User: The target is regulatory protein RecX from a Gammaproteobacteria bacterium: MNVTVATEDGGADDGQAAFGAAVRLLALREHTRLELQRKLVARGWRNPTLNATLDRLEGEGLLSDYRFAGLLLAQRVRRGYGPLKVRAELAQRGVDAQVVERIFDESDVDWPVCLRDTAARRFGADEGAIDHRERVRRGRQLTQRGFPVSLVRAYLDALARA

The starting nanobody, numbered sequentially like the target, is: QVQLQESGGGLVQAGGSLRLSCAASGYQFADLIMGWYRQAPGKEREFVAAITYGGHTGYADSVKGRFTISRDNAKNTVYLQMNSLKPEDTAVYYCAARINGAIEDSYWGQGTQVTVSS

Reply: All structures and binding changes here are computed predictions, unconfirmed by measurement.

User: The first candidate carries Y53L and R98Y. The binder's Tyr53, in CDR2, rests on RecX's Leu62. Its Arg98, in CDR3, hydrogen-bonds to RecX's Leu26 and Arg29 backbones and salt-bridges Glu30. What happens to binding?

Reply: It likely drops sharply, and no reliable pose emerges. Tyrosine cannot replace arginine's charge pairing, a plausible cause, though Y53L may contribute.

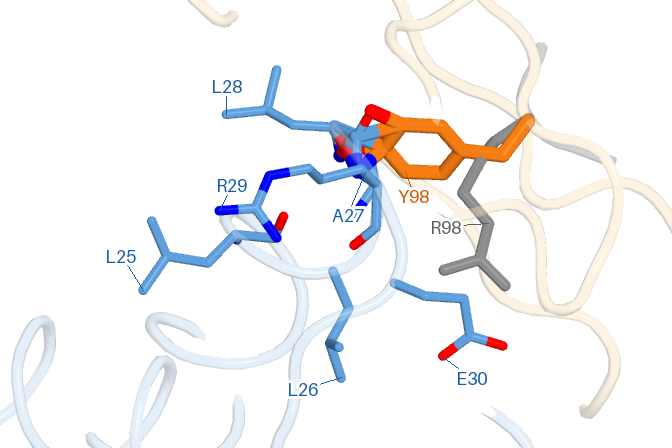
R98Y near RecX's Leu26, Arg29 and Glu30, with old side chains gray, new ones orange and target residues blue. In every panel, a dashed line is a polar contact in that particular model; the discussion ignores those that don't recur across predictions.

User: Take N100L and I103L, both in CDR3. Asn100 grazes RecX's Glu30 and Arg67, while Ile103 sits against its Glu30, Phe68, Leu71, Leu72 and Gln75. How does binding compare?

Reply: It is predicted to be tighter, so this becomes the baseline. Leu100 reaches RecX's Leu62, while Leu103 keeps the Phe68 patch and forms a backbone hydrogen bond with Glu30. Better hydrophobic packing may outweigh the loss of a few neighboring contacts, but neither change can be credited alone.

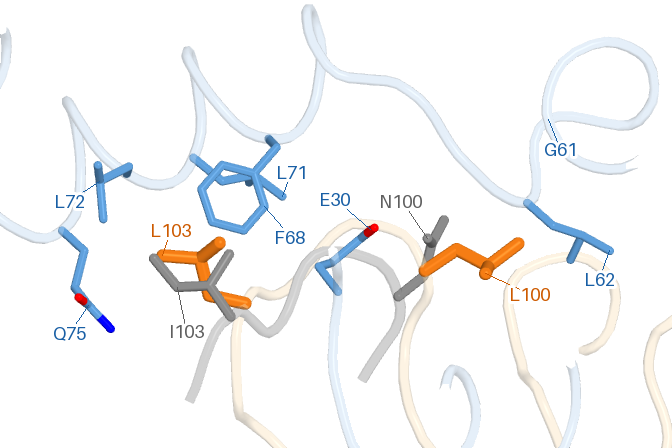
I103L and N100L beside RecX's Glu30, Leu62, Phe68 and Leu71.

User: Would I33M with R98H bind less well than that baseline? Ile33, in CDR1, touches RecX's Leu26 and Ala27, and Arg98 pairs with its Glu30.

Reply: Yes, less well by prediction. Met33 keeps both contacts. His98 still touches RecX's Ala27 through Arg29 but loses the salt bridge and the hydrogen bond to Leu26, probably because it is shorter and mostly uncharged.

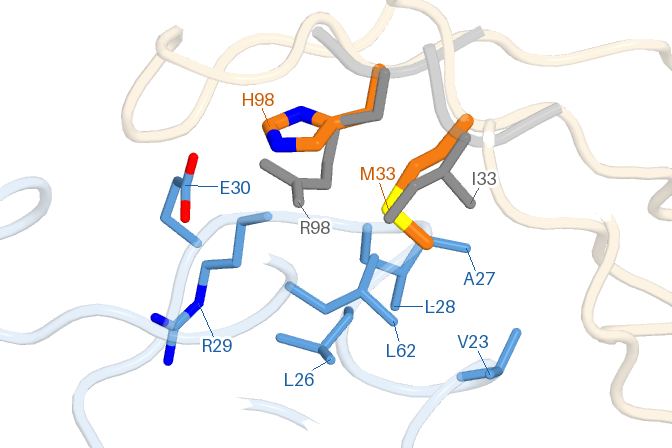
R98H and I33M near RecX's Leu26, Ala27 and Glu30.

User: Is binding preserved with I33S and A102S? Ile33 covers RecX's Leu26 and Ala27, and CDR3's Ala102 brushes its Glu30 and Leu71.

Reply: No, it is expected to fall steeply, with no dependable pose. Small, polar serine at 33 may leave a hydrophobic spot uncovered, although A102S could share the blame.

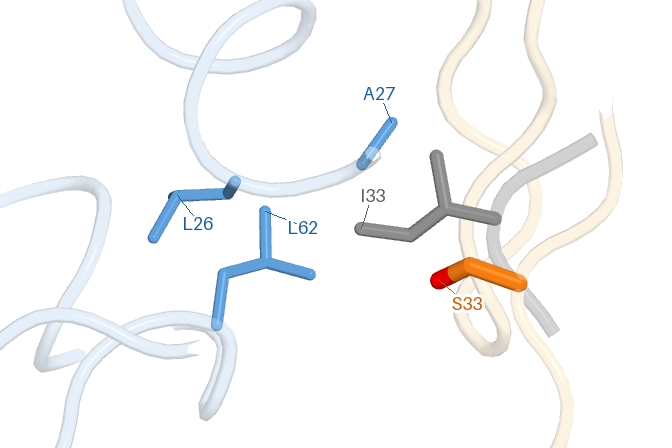
I33S beside RecX's Leu26, Ala27 and Leu62.

User: What happens with H56Y and I99E? CDR2's His56 touches RecX's Phe19 and hydrogen-bonds to its Arg56 and Glu60. CDR3's Ile99 has no steady contact.

Reply: Binding likely goes down. Tyr56 lies against Phe19 and Glu60 without those hydrogen bonds here, and Leu103 loses its backbone bond to RecX's Glu30. Glu99 makes no lasting contact, but might unsettle CDR3 and so affect its neighbors.

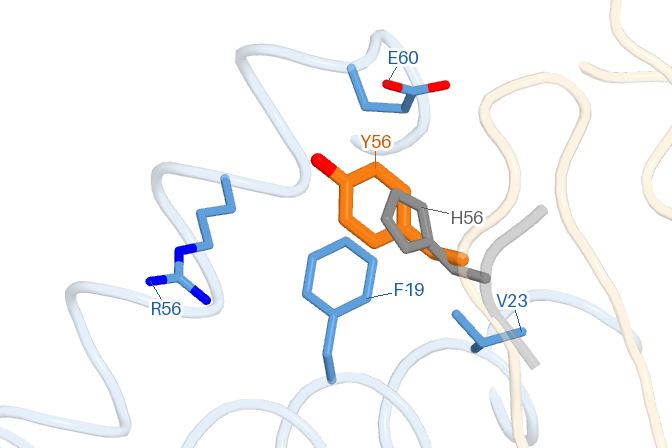
H56Y near RecX's Phe19, Arg56 and Glu60.

User: Describe binding with G58N and Y59L in CDR2. Gly58 skims RecX's Gly20 and Val23, and Tyr59 makes no steady contact.

Reply: It is modelled as about equal, so the baseline stays. Asn58 touches Gly20 and hydrogen-bonds to its backbone, while Leu59 stays clear of the target. The new bond may merely replace one with water.

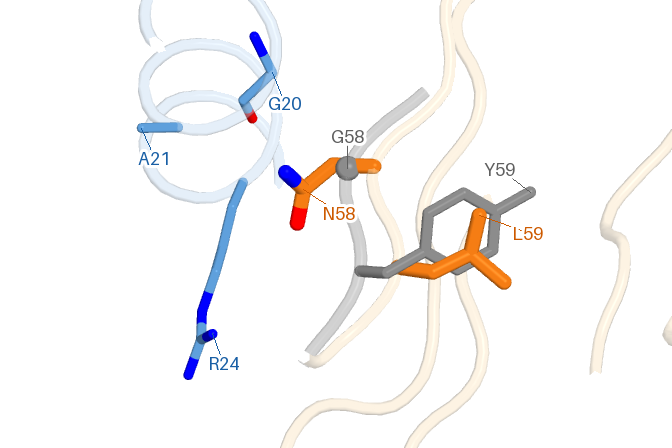
G58N and Y59L near RecX's Gly20, Ala21 and Arg24.

User: Would R98M with S106Y bind less well? Arg98 bonds to RecX's Leu26 and Glu30, while CDR3's Ser106 lightly touches its Ala27 and Leu28.

Reply: Yes, far less well in the prediction, which finds no convincing pose. Methionine is long but lacks arginine's charge and hydrogen-bond donors. The bulky Tyr106 might also crowd the interface.

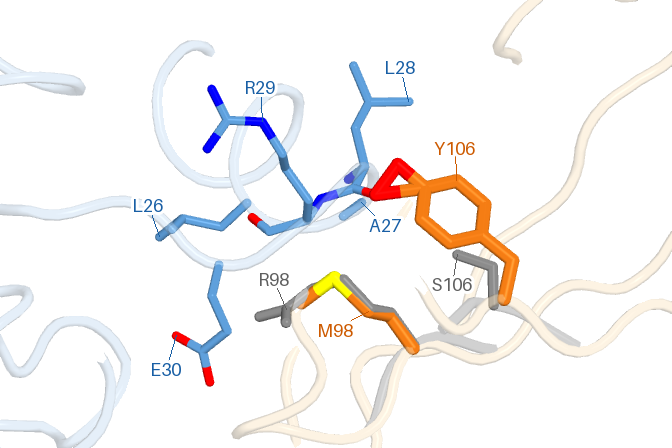
R98M and S106Y along RecX's Leu26 through Glu30.

User: Does binding survive G101P and L103D? CDR3's Gly101 grazes RecX's Glu30, Arg67 and Leu71, and Leu103 nestles against its Phe68, Leu71, Leu72 and Gln75.

Reply: No, predicted binding falls heavily and the pose is uncertain. Aspartate would put a charge on a largely hydrophobic patch, and proline restricts the backbone. Either could be enough.

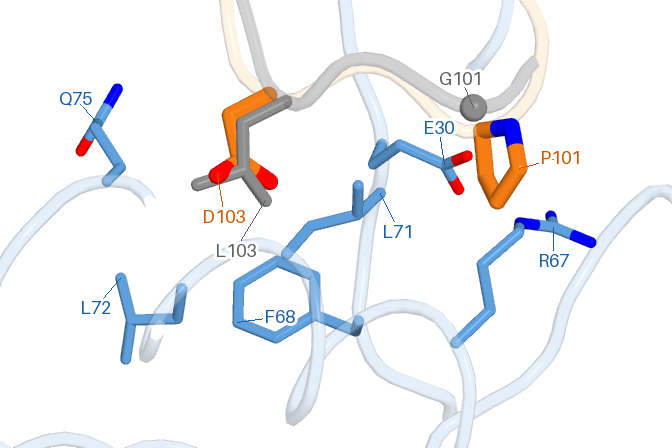
L103D and G101P laid onto the baseline's pose, near RecX's Glu30, Phe68 and Leu71.

User: What do G58Q and L100P do? Gly58 is just within reach of RecX's Gly20 and Val23, and Leu100 leans on its Leu62.

Reply: Binding likely weakens greatly, with no settled pose. Since position 58 accepts asparagine, I suspect proline distorts CDR3, though the longer glutamine is not cleared.

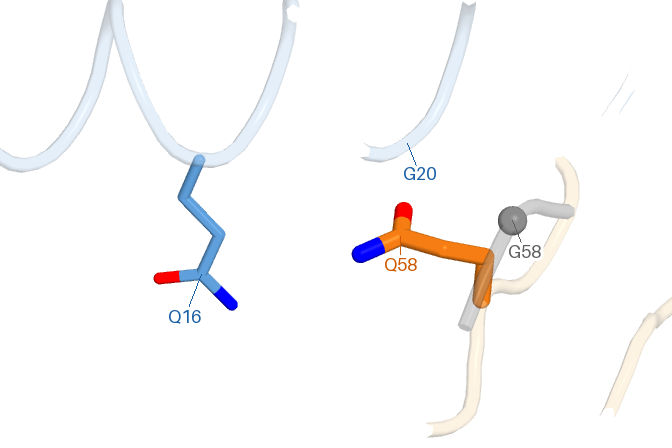
G58Q near RecX's Gln16 and Gly20.

User: How does T52N with G101A compare? CDR2's Thr52 contacts RecX's Val23 and Leu62, and Gly101 sits loosely by its Glu30, Arg67 and Leu71.

Reply: It is predicted to bind much more weakly, without a trustworthy pose. Asparagine lacks threonine's methyl group for that nonpolar surface, and position 101 may need glycine's flexibility or small size.

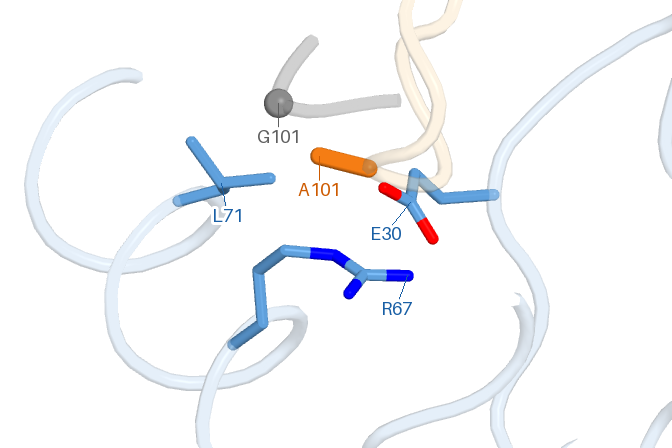
G101A laid onto the baseline's pose, beside RecX's Glu30, Arg67 and Leu71.

User: Would L100E with L103I weaken binding? Leu100 meets RecX's Leu62, and Leu103 covers its Phe68 patch.

Reply: Yes, severely by prediction, and no clear pose remains. Isoleucine occupies that patch in the starting design, so the likelier problem is glutamate's charge beside hydrophobic Leu62.

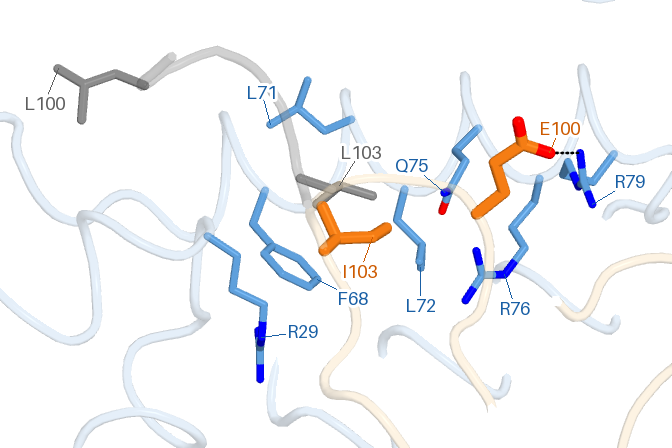
L103I and L100E with RecX's Phe68, Leu71, Leu72 and Gln75.

User: Is binding retained with I33T and R98K? Ile33 rests on RecX's Leu26 and Ala27, and Arg98 links its Leu26 backbone and Glu30.

Reply: No, it is computed to drop sharply, leaving no firm pose. Lysine keeps the charge but may be unable to bridge both partners as arginine's branched tip does. Smaller, more polar Thr33 could also be responsible.

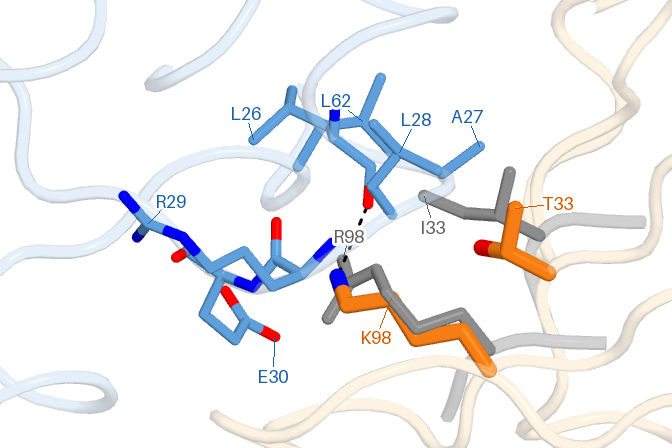
R98K and I33T near RecX's Leu26, Ala27 and Glu30.

User: What happens with H56Y and L103F? His56 contacts RecX's Phe19, Arg56 and Glu60. Leu103 fills its Phe68 patch and bonds to the Glu30 backbone.

Reply: Binding likely stays put, and the baseline stands. This time Tyr56 hydrogen-bonds to both Arg56 and Glu60, suggesting tyrosine alone does not explain the loss seen alongside I99E. Phe103 loses the backbone bond but covers the same patch, which apparently has room for a ring.

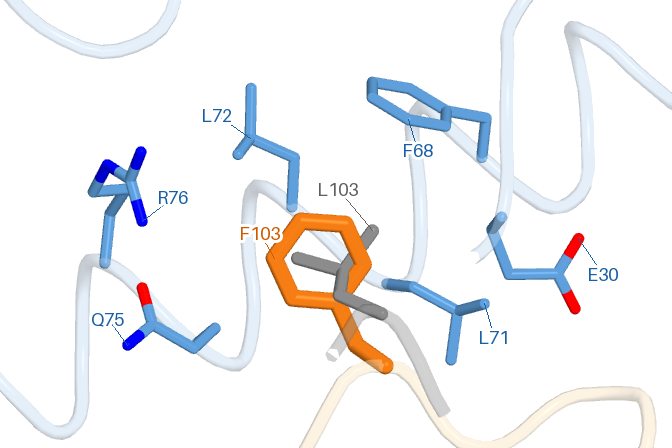
L103F against RecX's Phe68, Leu71, Leu72 and Gln75.

User: Describe binding with R98P and L100I. Arg98 runs along RecX's Leu26 through Glu30, and Leu100 touches its Leu62.

Reply: It is expected to be far weaker, with no credible pose. Proline removes arginine's polar bonds and may bend CDR3, which probably matters more than the milder change to isoleucine.

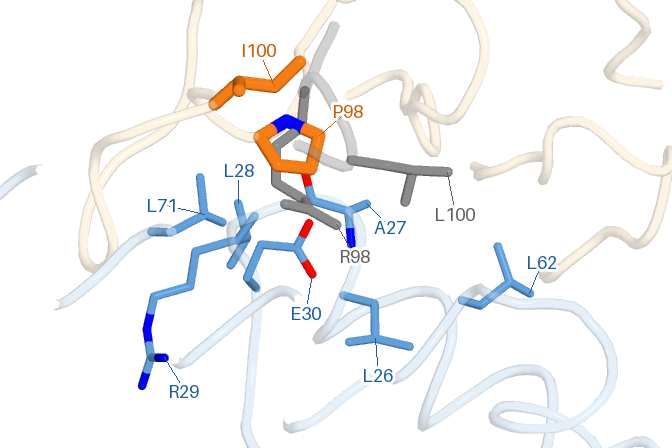
R98P and L100I near RecX's Leu26, Glu30 and Leu62.

User: Would G54R with D105I bind less well? Neither CDR2's Gly54 nor CDR3's Asp105 has a steady target contact.

Reply: No, it is predicted to bind far better and becomes the baseline. Arg54 lies against RecX's Glu60, where its positive charge may help, although no salt bridge appears. Ile105 packs against RecX's Leu28 and forms a backbone hydrogen bond with it, while the binder's framework Tyr37 loses its Leu28 contact. Both positions now engage the target, so their shares of the gain are unknown.

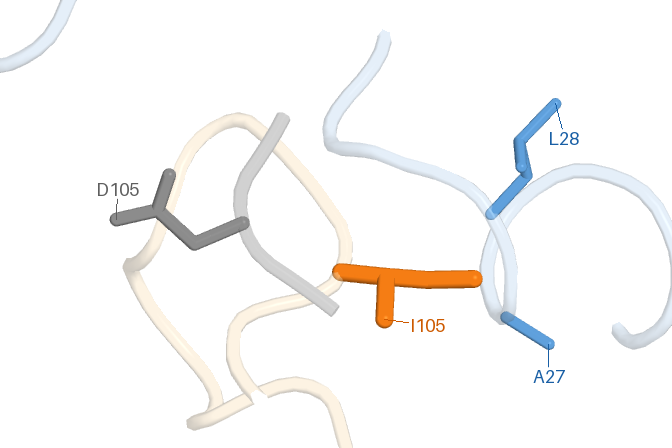
D105I beside RecX's Ala27 and Leu28.

User: Which design is best overall, and what does RecX want from a binder?

Reply: The best carries G54R, N100L, L103 in place of Ile103, and D105I. It is predicted to bind far better than the start, with moderate confidence in its interface: QVQLQESGGGLVQAGGSLRLSCAASGYQFADLIMGWYRQAPGKEREFVAAITYRGHTGYADSVKGRFTISRDNAKNTVYLQMNSLKPEDTAVYYCAARILGALEISYWGQGTQVTVSS

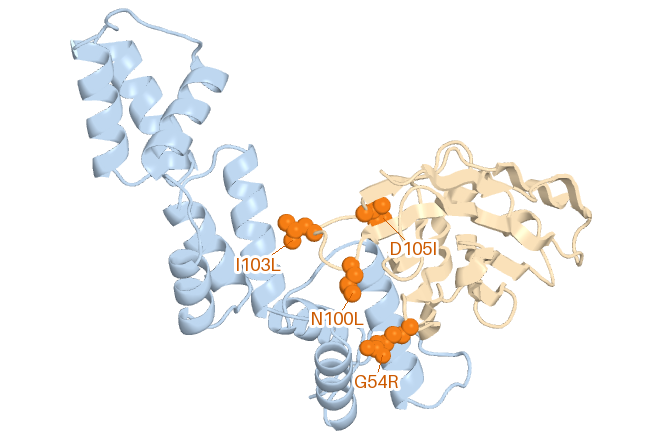
The whole final complex, with RecX pale blue, the nanobody pale orange and changed side chains as orange spheres.

The predictions favor a CDR3 that grips RecX's Leu26 through Glu30. Arginine at 98 supplies backbone hydrogen bonds and a salt bridge, and every candidate replacing it fares worse, though always with a second change. Position 103 suits a large hydrophobic side chain against RecX's Phe68, Leu71 and Leu72, and isoleucine at 105 suits its Leu28. Leucine at 100 and glycine at 101 appear worth keeping.

Elsewhere, they favor binder Ile33 on RecX's Ala27, Phe47 on Arg24, and Thr52 and Tyr53 on Leu62. Around RecX's Glu60, they favor arginine at 54 and a hydrogen-bonding ring at 56.

With the caution that all changes come in pairs, the predictions argue against prolines at 98, 100 or 101, acidic residues at 99, 100 or 103, and small polar residues at 33.